The starting design is an 81-residue minibinder set against a DUF3293 domain-containing protein from Actinomycetes.

Target sequence: MAHEHSDFQWTASSTLAQCTQGDYPWQHYLQTAVEFEGDRQAGTVWPVDCGEIGCEQPPLGPLHIITTVQPDSNPTSAENLARMAVLDHELQTAGIASITAIGVSFDGTHREESRAVFGLDDGQARALGLRFGQVAIFGWRGPRWSLLACATDRQEHRRWRWESLTTQ

Starting binder sequence: SKFLDLDEELSEEEIEEFAEDLIPVFERYVRRNGYDADLFAKLFEERLRERVKSKKKPLTYREVIKIWVETFEEVEELRRQ

Predicted starting complex, target first:
């Protein structure tokens, strides 16, 4: 990809694959909750350790959580905002439903805008994440919350709990 | 694949449709950060129009995105002044 109009790029798949080989950033992703806004869907999904009792039925249909913020980049840079707009456009053009979702570290110190995307299987979602430079994405289906690497076959599964927010 | 090829050339109708999808992302950002959304939309549309008129070949998705990023950076710079 060359020259003046090639400045806008995604993280290379080889770099994404390398990011799945150790504990960083993988362990941080496992310690990420996801907030959903809106009157009927407001709440937070919390992954829980394998030995904990989790829920069986999500309040939202099967979905994946995908962002466009590149690894180790500023979430609100002009380029990362443009990347999110490209994702929104592609989803809209393909007729794929999505809503805003916010990834939040367990300690509450980091927040990152994402999209909850409906109607994809894991392979489709991983391919979309790979295209948008993501090390990994989340999947949420039934009793399972999943962390799925995009450029490798690494994945981990957790139970989950839902913390509903009351509307006032 | 049905996903965008960033180097695909756009018709004028496709440019308008893509541009209309790009503006709301800025508007959401603006509501959180105090930016002038009307100025952004005006500048972005003006620059798109100028580039469409001046270029011998149709714009690509990548080029429309570059104009969006440049416009965003200018509006952010004006806000800081």
């Amino acid at each position: 990809m060359a020259h003046e109009h090639s400045d806008f790029q995604w993280t290379a798949s080889s770099t994404l694959a390398q990011c799945t080989q150790g504990d960083y950033p993988w362990q941080h992703y496992l310690q990420t909750a996801v907030e959903f806004e809106g009157d009927r869907q407001a709440g937070t999904v919390w992954p829980v350790d394998c030995g904990e009792i989790g829920c069986e039925q999500p309040p939202l249909g099967p979905l994946h959580i995908i962002t466009t913020v590149q690894p180790d980049s500023n979430p609100t840079s002009a380029e990362n905002l443009a990347r999110m707009a490209v994702l929104d456009h592609e989803l809209q053009t393909a007729g794929i439903a999505s809503i805003t979702a916010i990834g939040v570290s367990f300690d509450g110190t980091h927040r990152e805008e994402s999209r909850a995307v409906f109607g994809l299987d894991d392979g489709q979602a991983r391919a979309l994440g790979l295209r948008f430079g993501q090390v990994a994405i989340f999947g949420w289906r039934g009793p399972r919350w999943s962390l799925l690497a995009c450029a490798t076959d690494r994945q981990e599964h957790r139970r989950w709990r839902w913390e509903s927010l009351t509307t006032q | 694949s049905k996903f965008l090829d960033l180097d695909e050339e756009l018709s004028e109708e496709e440019i308008e449709e893509f541009a209309e999808d790009l503006i709301p992302v800025f508007e959401r950002y603006v509501r959180r950060n105090g930016y002038d959304a009307d100025l952004f939309a005006k500048l972005f549309e003006e620059r798109l129009r100028e580039r469409v008129k001046s270029k011998k070949k149709p714009l690509t998705y990548r080029e429309v995105i570059k104009i969006w990023v440049e416009t965003f950076e200018e509006v952010e710079e004006l806000r800081r002044q």

All structures here are predicted, and every binding outcome is computed from them rather than measured.

The binder lays its first and third helices across a target helix bearing Ala78, Leu81, Ala82, Ala85, Val86 and His89. The small alanines leave room for bulky binder side chains. At the edges, the binder's N-terminal loop reaches target Glu90 and Arg131, and binder arginines pair with target Asp88 and Glu113.

The first step puts proline in place of Leu4, lysine in place of Arg32 and phenylalanine in place of Trp68. Leu4 touches target His89 and Glu90, and its backbone hydrogen-bonds to Glu90 and Arg131. Arg32, also in a loop, pairs with target Glu113, while Trp68 on helix 3 covers target Leu81 and Ala82. Carrying these swaps, the binder forms a far weaker predicted interaction than the starting design. No reliable pose emerges, and the swaps cannot be judged separately.

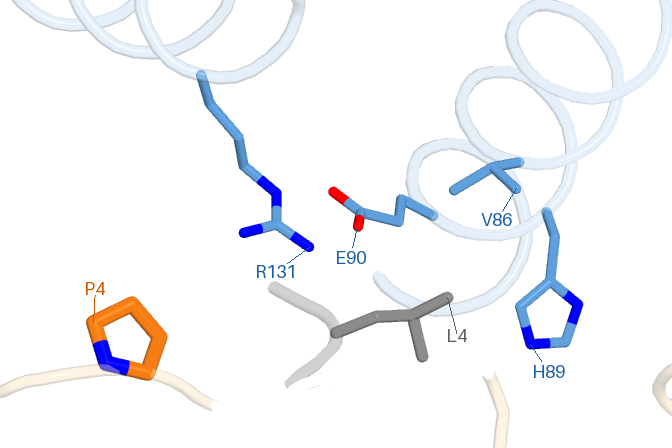
Proline in place of Leu4, overlaid on the earlier pose near target Val86, His89, Glu90 and Arg131, with the old side chain gray, the new one orange and target residues blue. Dashes in these pictures mark polar contacts in a single prediction; the discussion ignores those that don't recur across predictions.

Again from the starting design come proline in place of Phe3, a loop residue against target Glu90, Leu128 and Arg131, and isoleucine in place of Val69, which meets target Ala78 from helix 3. Following these swaps, predicted binding is enhanced, making this the best design so far. Pro3 keeps only target Arg131, but Ile69 reaches target Phe8, Ala78, Glu79 and Ala82. Its extra carbon may fill space better, though either swap could be responsible.

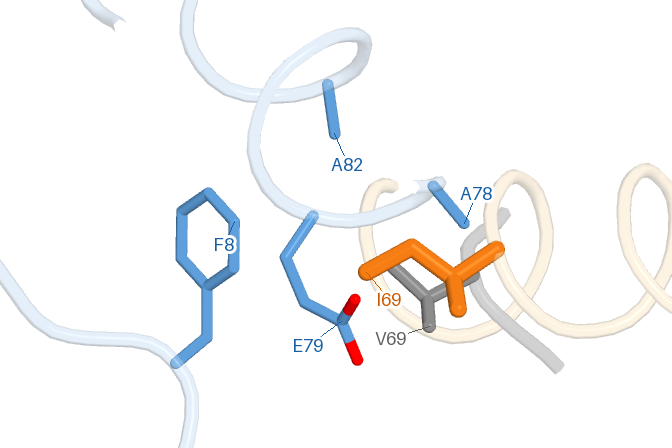
Isoleucine in place of Val69, with target Phe8, Ala78, Glu79 and Ala82.

Next is histidine in place of Leu22, which rests on target Ala85 from helix 1. In the modelled complex, this variant binds far less favorably than the best design so far. His22 finds no lasting partner, and the pose shifts. A polar ring probably suits this nonpolar patch poorly.

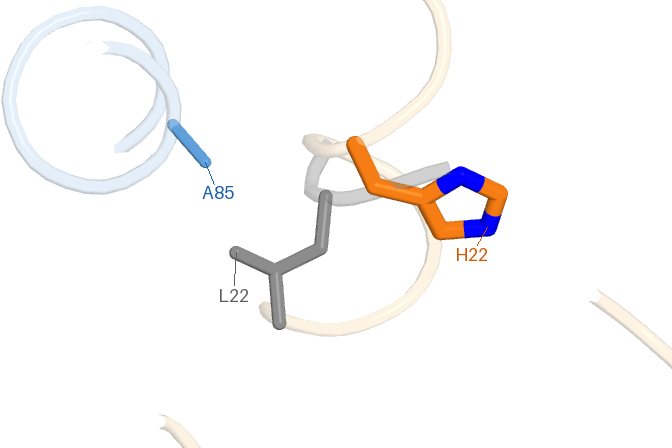
Histidine in place of Leu22, with target Ala85.

Histidine in place of Leu22 now comes with arginine in place of Phe18, a helix 1 neighbor lying against target Val86 and His89. With both, the modelled interaction is far weaker than that of the best design so far. The binder cannot be placed confidently. Histidine alone is already costly, so this says little about arginine.

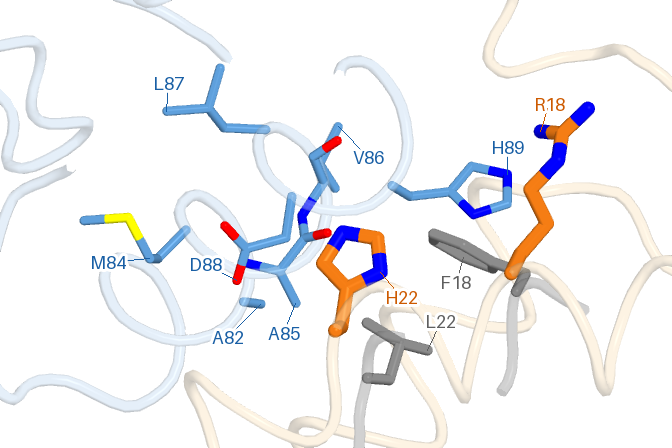
Histidine in place of Leu22 and arginine in place of Phe18, overlaid on the earlier pose near target Ala82, Ala85, Val86 and His89.

Another step puts glutamate in place of Asp7, a loop residue with no steady partner, and alanine in place of Lys66, which grazes target His5 from helix 3. Following these swaps, predicted binding is greatly reduced. There is no dependable pose, and the sparse original contacts do not explain the loss.

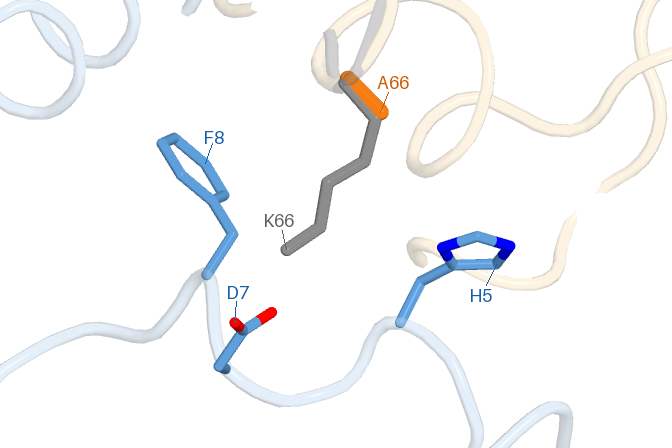
Alanine in place of Lys66, overlaid on the earlier pose near target His5, Asp7 and Phe8.

Now take glycine in place of Pro3, which leans on target Arg131, with arginine in place of Phe18, the ring against target Val86 and His89. This variant is computed to bind far less favorably than the best design so far. Gly3 only brushes target Glu90, Arg18 keeps just His89, and binder Leu4 loses its backbone bond to Glu90. A looser loop, reduced packing or both may be the cause.

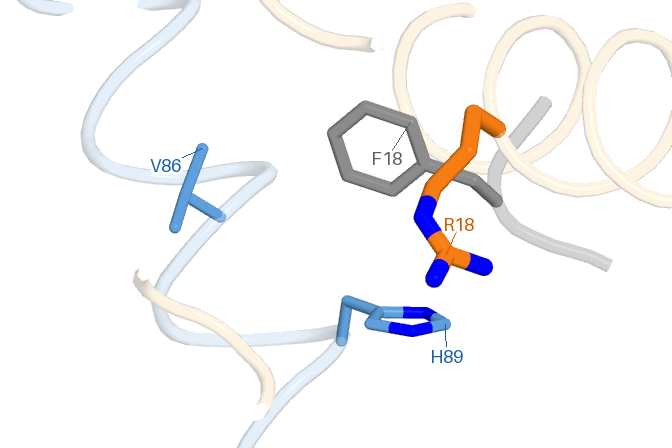
Arginine in place of Phe18, with target Val86 and His89.

The next step combines leucine in place of Pro3, glutamine in place of Leu22 and methionine in place of Arg28 on helix 1. The old residues meet target Arg131, Ala85 and Glu113, respectively. Carrying these, the binder forms a far weaker predicted interaction. Leu3 still touches target Arg131, Gln22 leaves Ala85 to hydrogen-bond with target His89, and Met28 holds nothing steadily. The new bond plausibly fails to repay the lost packing and salt bridge.

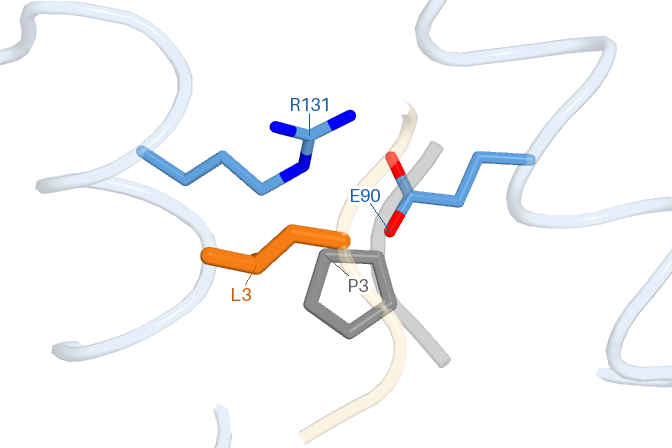
Leucine in place of Pro3, with target Glu90 and Arg131.

On helix 3, methionine goes in place of Ile65, which sits against target Phe8 and Val86, and aspartate in place of Lys66, near target His5. Following these swaps, computed binding falls sharply, with no trustworthy pose. Methionine's flexibility may cost a snug fit, and aspartate tends to destabilize helices.

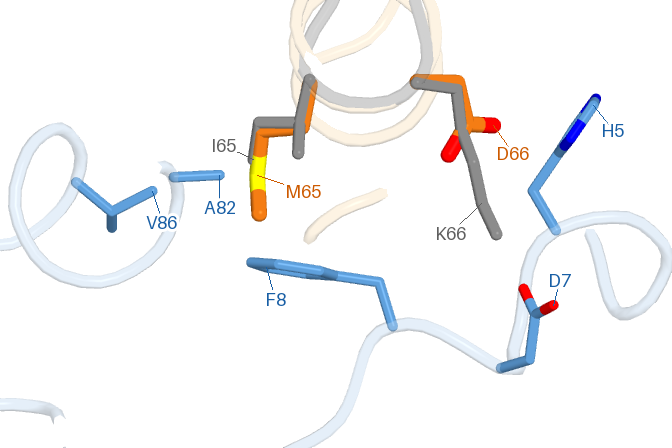
Methionine in place of Ile65 and aspartate in place of Lys66, overlaid on the earlier pose near target His5, Asp7, Phe8, Ala82 and Val86.

Glutamine in place of Phe18, the partner of target Val86 and His89, comes with lysine in place of Glu63, a helix 3 residue without steady target contact. In the model, this variant binds far less favorably than the best design so far. Its placement is uncertain, and either the missing ring or the reversed charge could contribute.

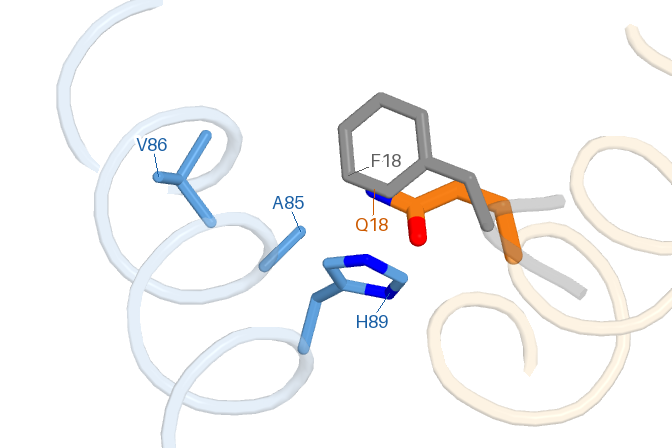
Glutamine in place of Phe18, with target Ala85, Val86 and His89.

Methionine in place of Ile65, beside target Phe8 and Val86, returns with alanine in place of Glu17, which skims target His89 from helix 1. With this pair, the predicted interaction is far weaker, and no clear pose appears. Both Met65 variants fare badly, suggesting that isoleucine's branched shape matters, although neither isolates that swap.

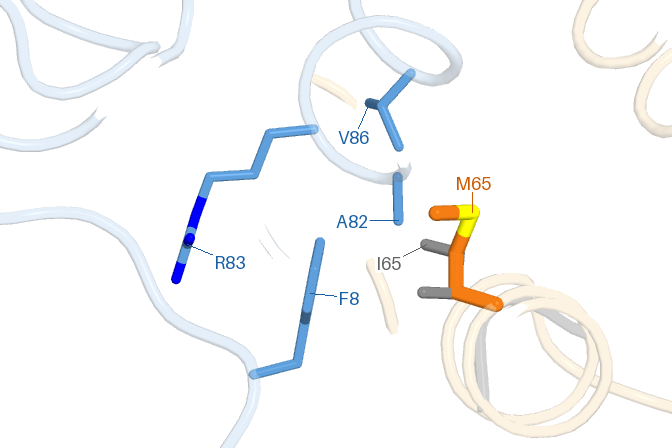
Methionine in place of Ile65, overlaid on the earlier pose near target Phe8, Ala82, Arg83 and Val86.

Next is arginine in place of Pro24, which lies in helix 1 without a steady target partner. Following this swap, predicted binding is enhanced, and Arg24 joins Pro3 and Ile69 in the best design so far. The arginine makes no lasting contact either, but binder Leu22 gains target Ala82 and binder Val25 gains target Met84. Proline cannot donate a helical hydrogen bond, so removing it probably lets the helix settle closer.

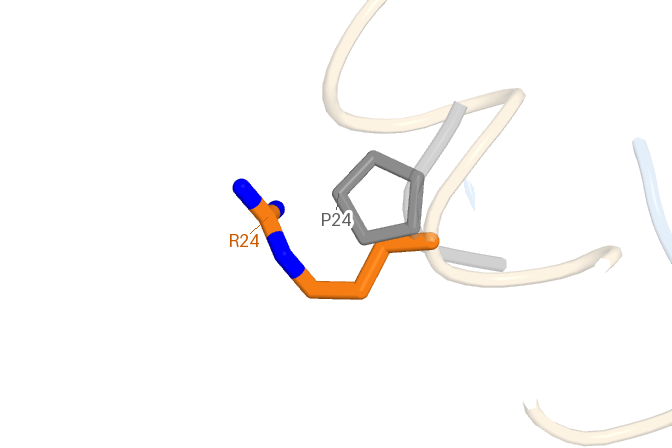
Arginine in place of Pro24, with no target residue near enough to draw.

From there come valine in place of Leu22, now on target Ala82 and Ala85, and leucine in place of Arg28, which now forms salt bridges with target Glu37 and Glu113 and lies against Thr100. The modelled variant binds less favorably than the best design so far. Val22 reaches only Ala85, and Leu28 just grazes Thr100. Shorter reach and lost charge pairing are both plausible causes.

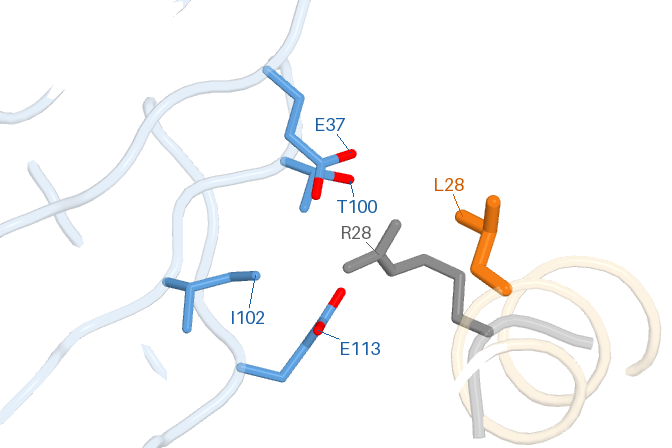
Leucine in place of Arg28, with target Glu37, Thr100, Ile102 and Glu113.

Another step puts leucine in place of Asp7, still without a partner, and lysine in place of Ile69, which rests on target Ala78 and Glu79. Carrying these, the binder forms a far weaker computed interaction and has no reliable pose. Although target Glu79 offers an opposite charge, burying lysine may cost too much, and the loop swap may also contribute.

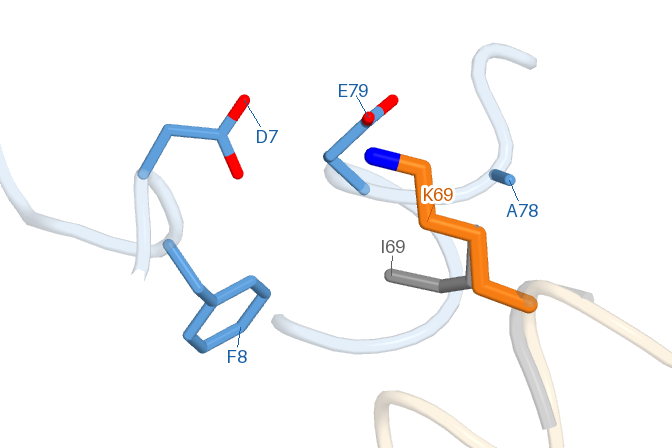
Lysine in place of Ile69, overlaid on the earlier pose near target Asp7, Phe8, Ala78 and Glu79.

Now arginine goes in place of Glu17, serine in place of Phe18 and leucine in place of Phe72. Glu17 skims target His89, Phe18 covers target Val86 and His89, and Phe72 on helix 3 meets target Ala78 and Leu81. Following these swaps, predicted binding is greatly reduced. Leu72 keeps its partners, but Arg17 and Ser18 hold none, and binder Leu22 and Val25 lose packing. Serine may be too small to support helix 1 against the target.

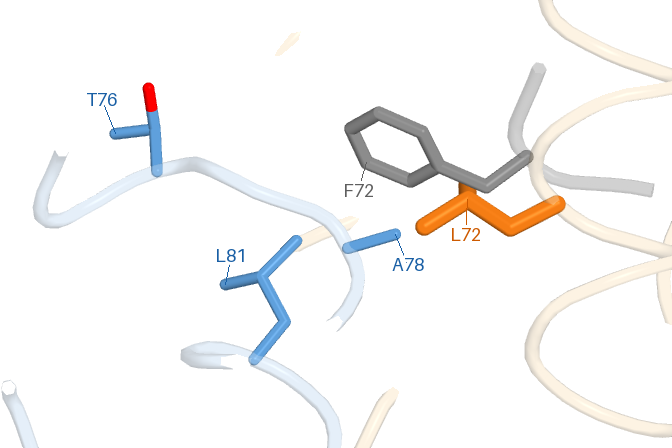
Leucine in place of Phe72, with target Thr76, Ala78 and Leu81.

The next step combines proline in place of Leu4, arginine in place of Phe18 and serine in place of Asp21 on helix 1. All three old residues touch target His89, Asp21 with a hydrogen bond. Leu4's backbone also bonds to target Glu90, and Phe18 meets Val86. In the modelled complex, this variant binds more favorably than the best design so far and replaces it. Pro4 nestles among target Trp10, Val86, Arg131 and Phe132, Arg18 hydrogen-bonds to His89, and Ser21 rests on target Ala85. Binder Ser1 gains target Ala127 and Leu130.

Pro4 and Arg18 each appear earlier in much poorer variants, so context seems to matter. Perhaps proline covers Val86 once Phe18 is gone, while arginine takes over Asp21's bond, but no single swap can be credited.

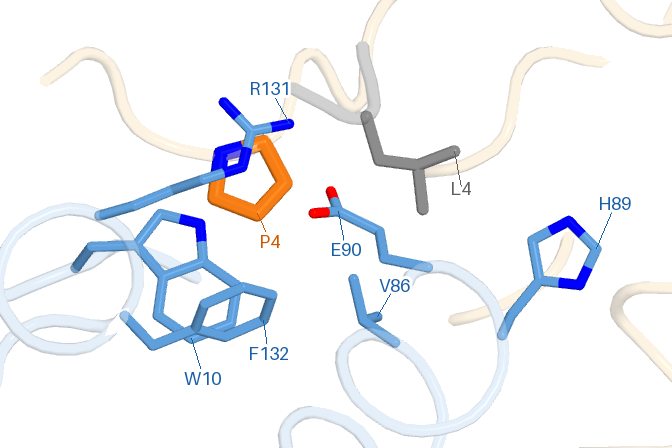
Proline in place of Leu4, with target Trp10, Val86, His89, Glu90, Arg131 and Phe132.

This design is the best overall, carrying Pro3, Pro4, Arg18, Ser21, Arg24 and Ile69. It has a confidently modelled interface and is predicted to bind far better than the start.

Final binder sequence: SKPPDLDEELSEEEIEERAESLIRVFERYVRRNGYDADLFAKLFEERLRERVKSKKKPLTYREVIKIWIETFEEVEELRRQ

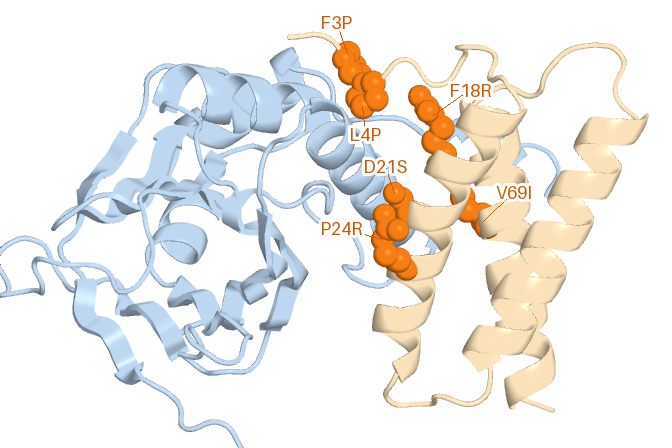
The whole final complex, with the target pale blue, the binder pale orange and side chains that differ from the start as orange spheres.

Against this target, the predictions favor nonpolar cover for the helix from Ala78 to Val86 and for nearby Phe8. Binder Leu22, Val25, Ile65 and Ile69 supply aliphatic side chains, while Tyr29, Trp68 and Phe72 supply rings. Around that core they favor a positive side chain at binder position 28 for target Glu113, a hydrogen-bonding partner for target His89, and arginine rather than proline at position 24. Pro4, against target Trp10 and Phe132, is favored as a set with Arg18 and Ser21.

The predictions argue most directly against histidine at binder position 22. With less certainty, because those swaps come in groups, they disfavor glutamine or valine there, methionine at 65, lysine at 69, an uncharged residue at 28, replacing Lys66, and giving up Phe18 without accompanying changes at positions 4 and 21.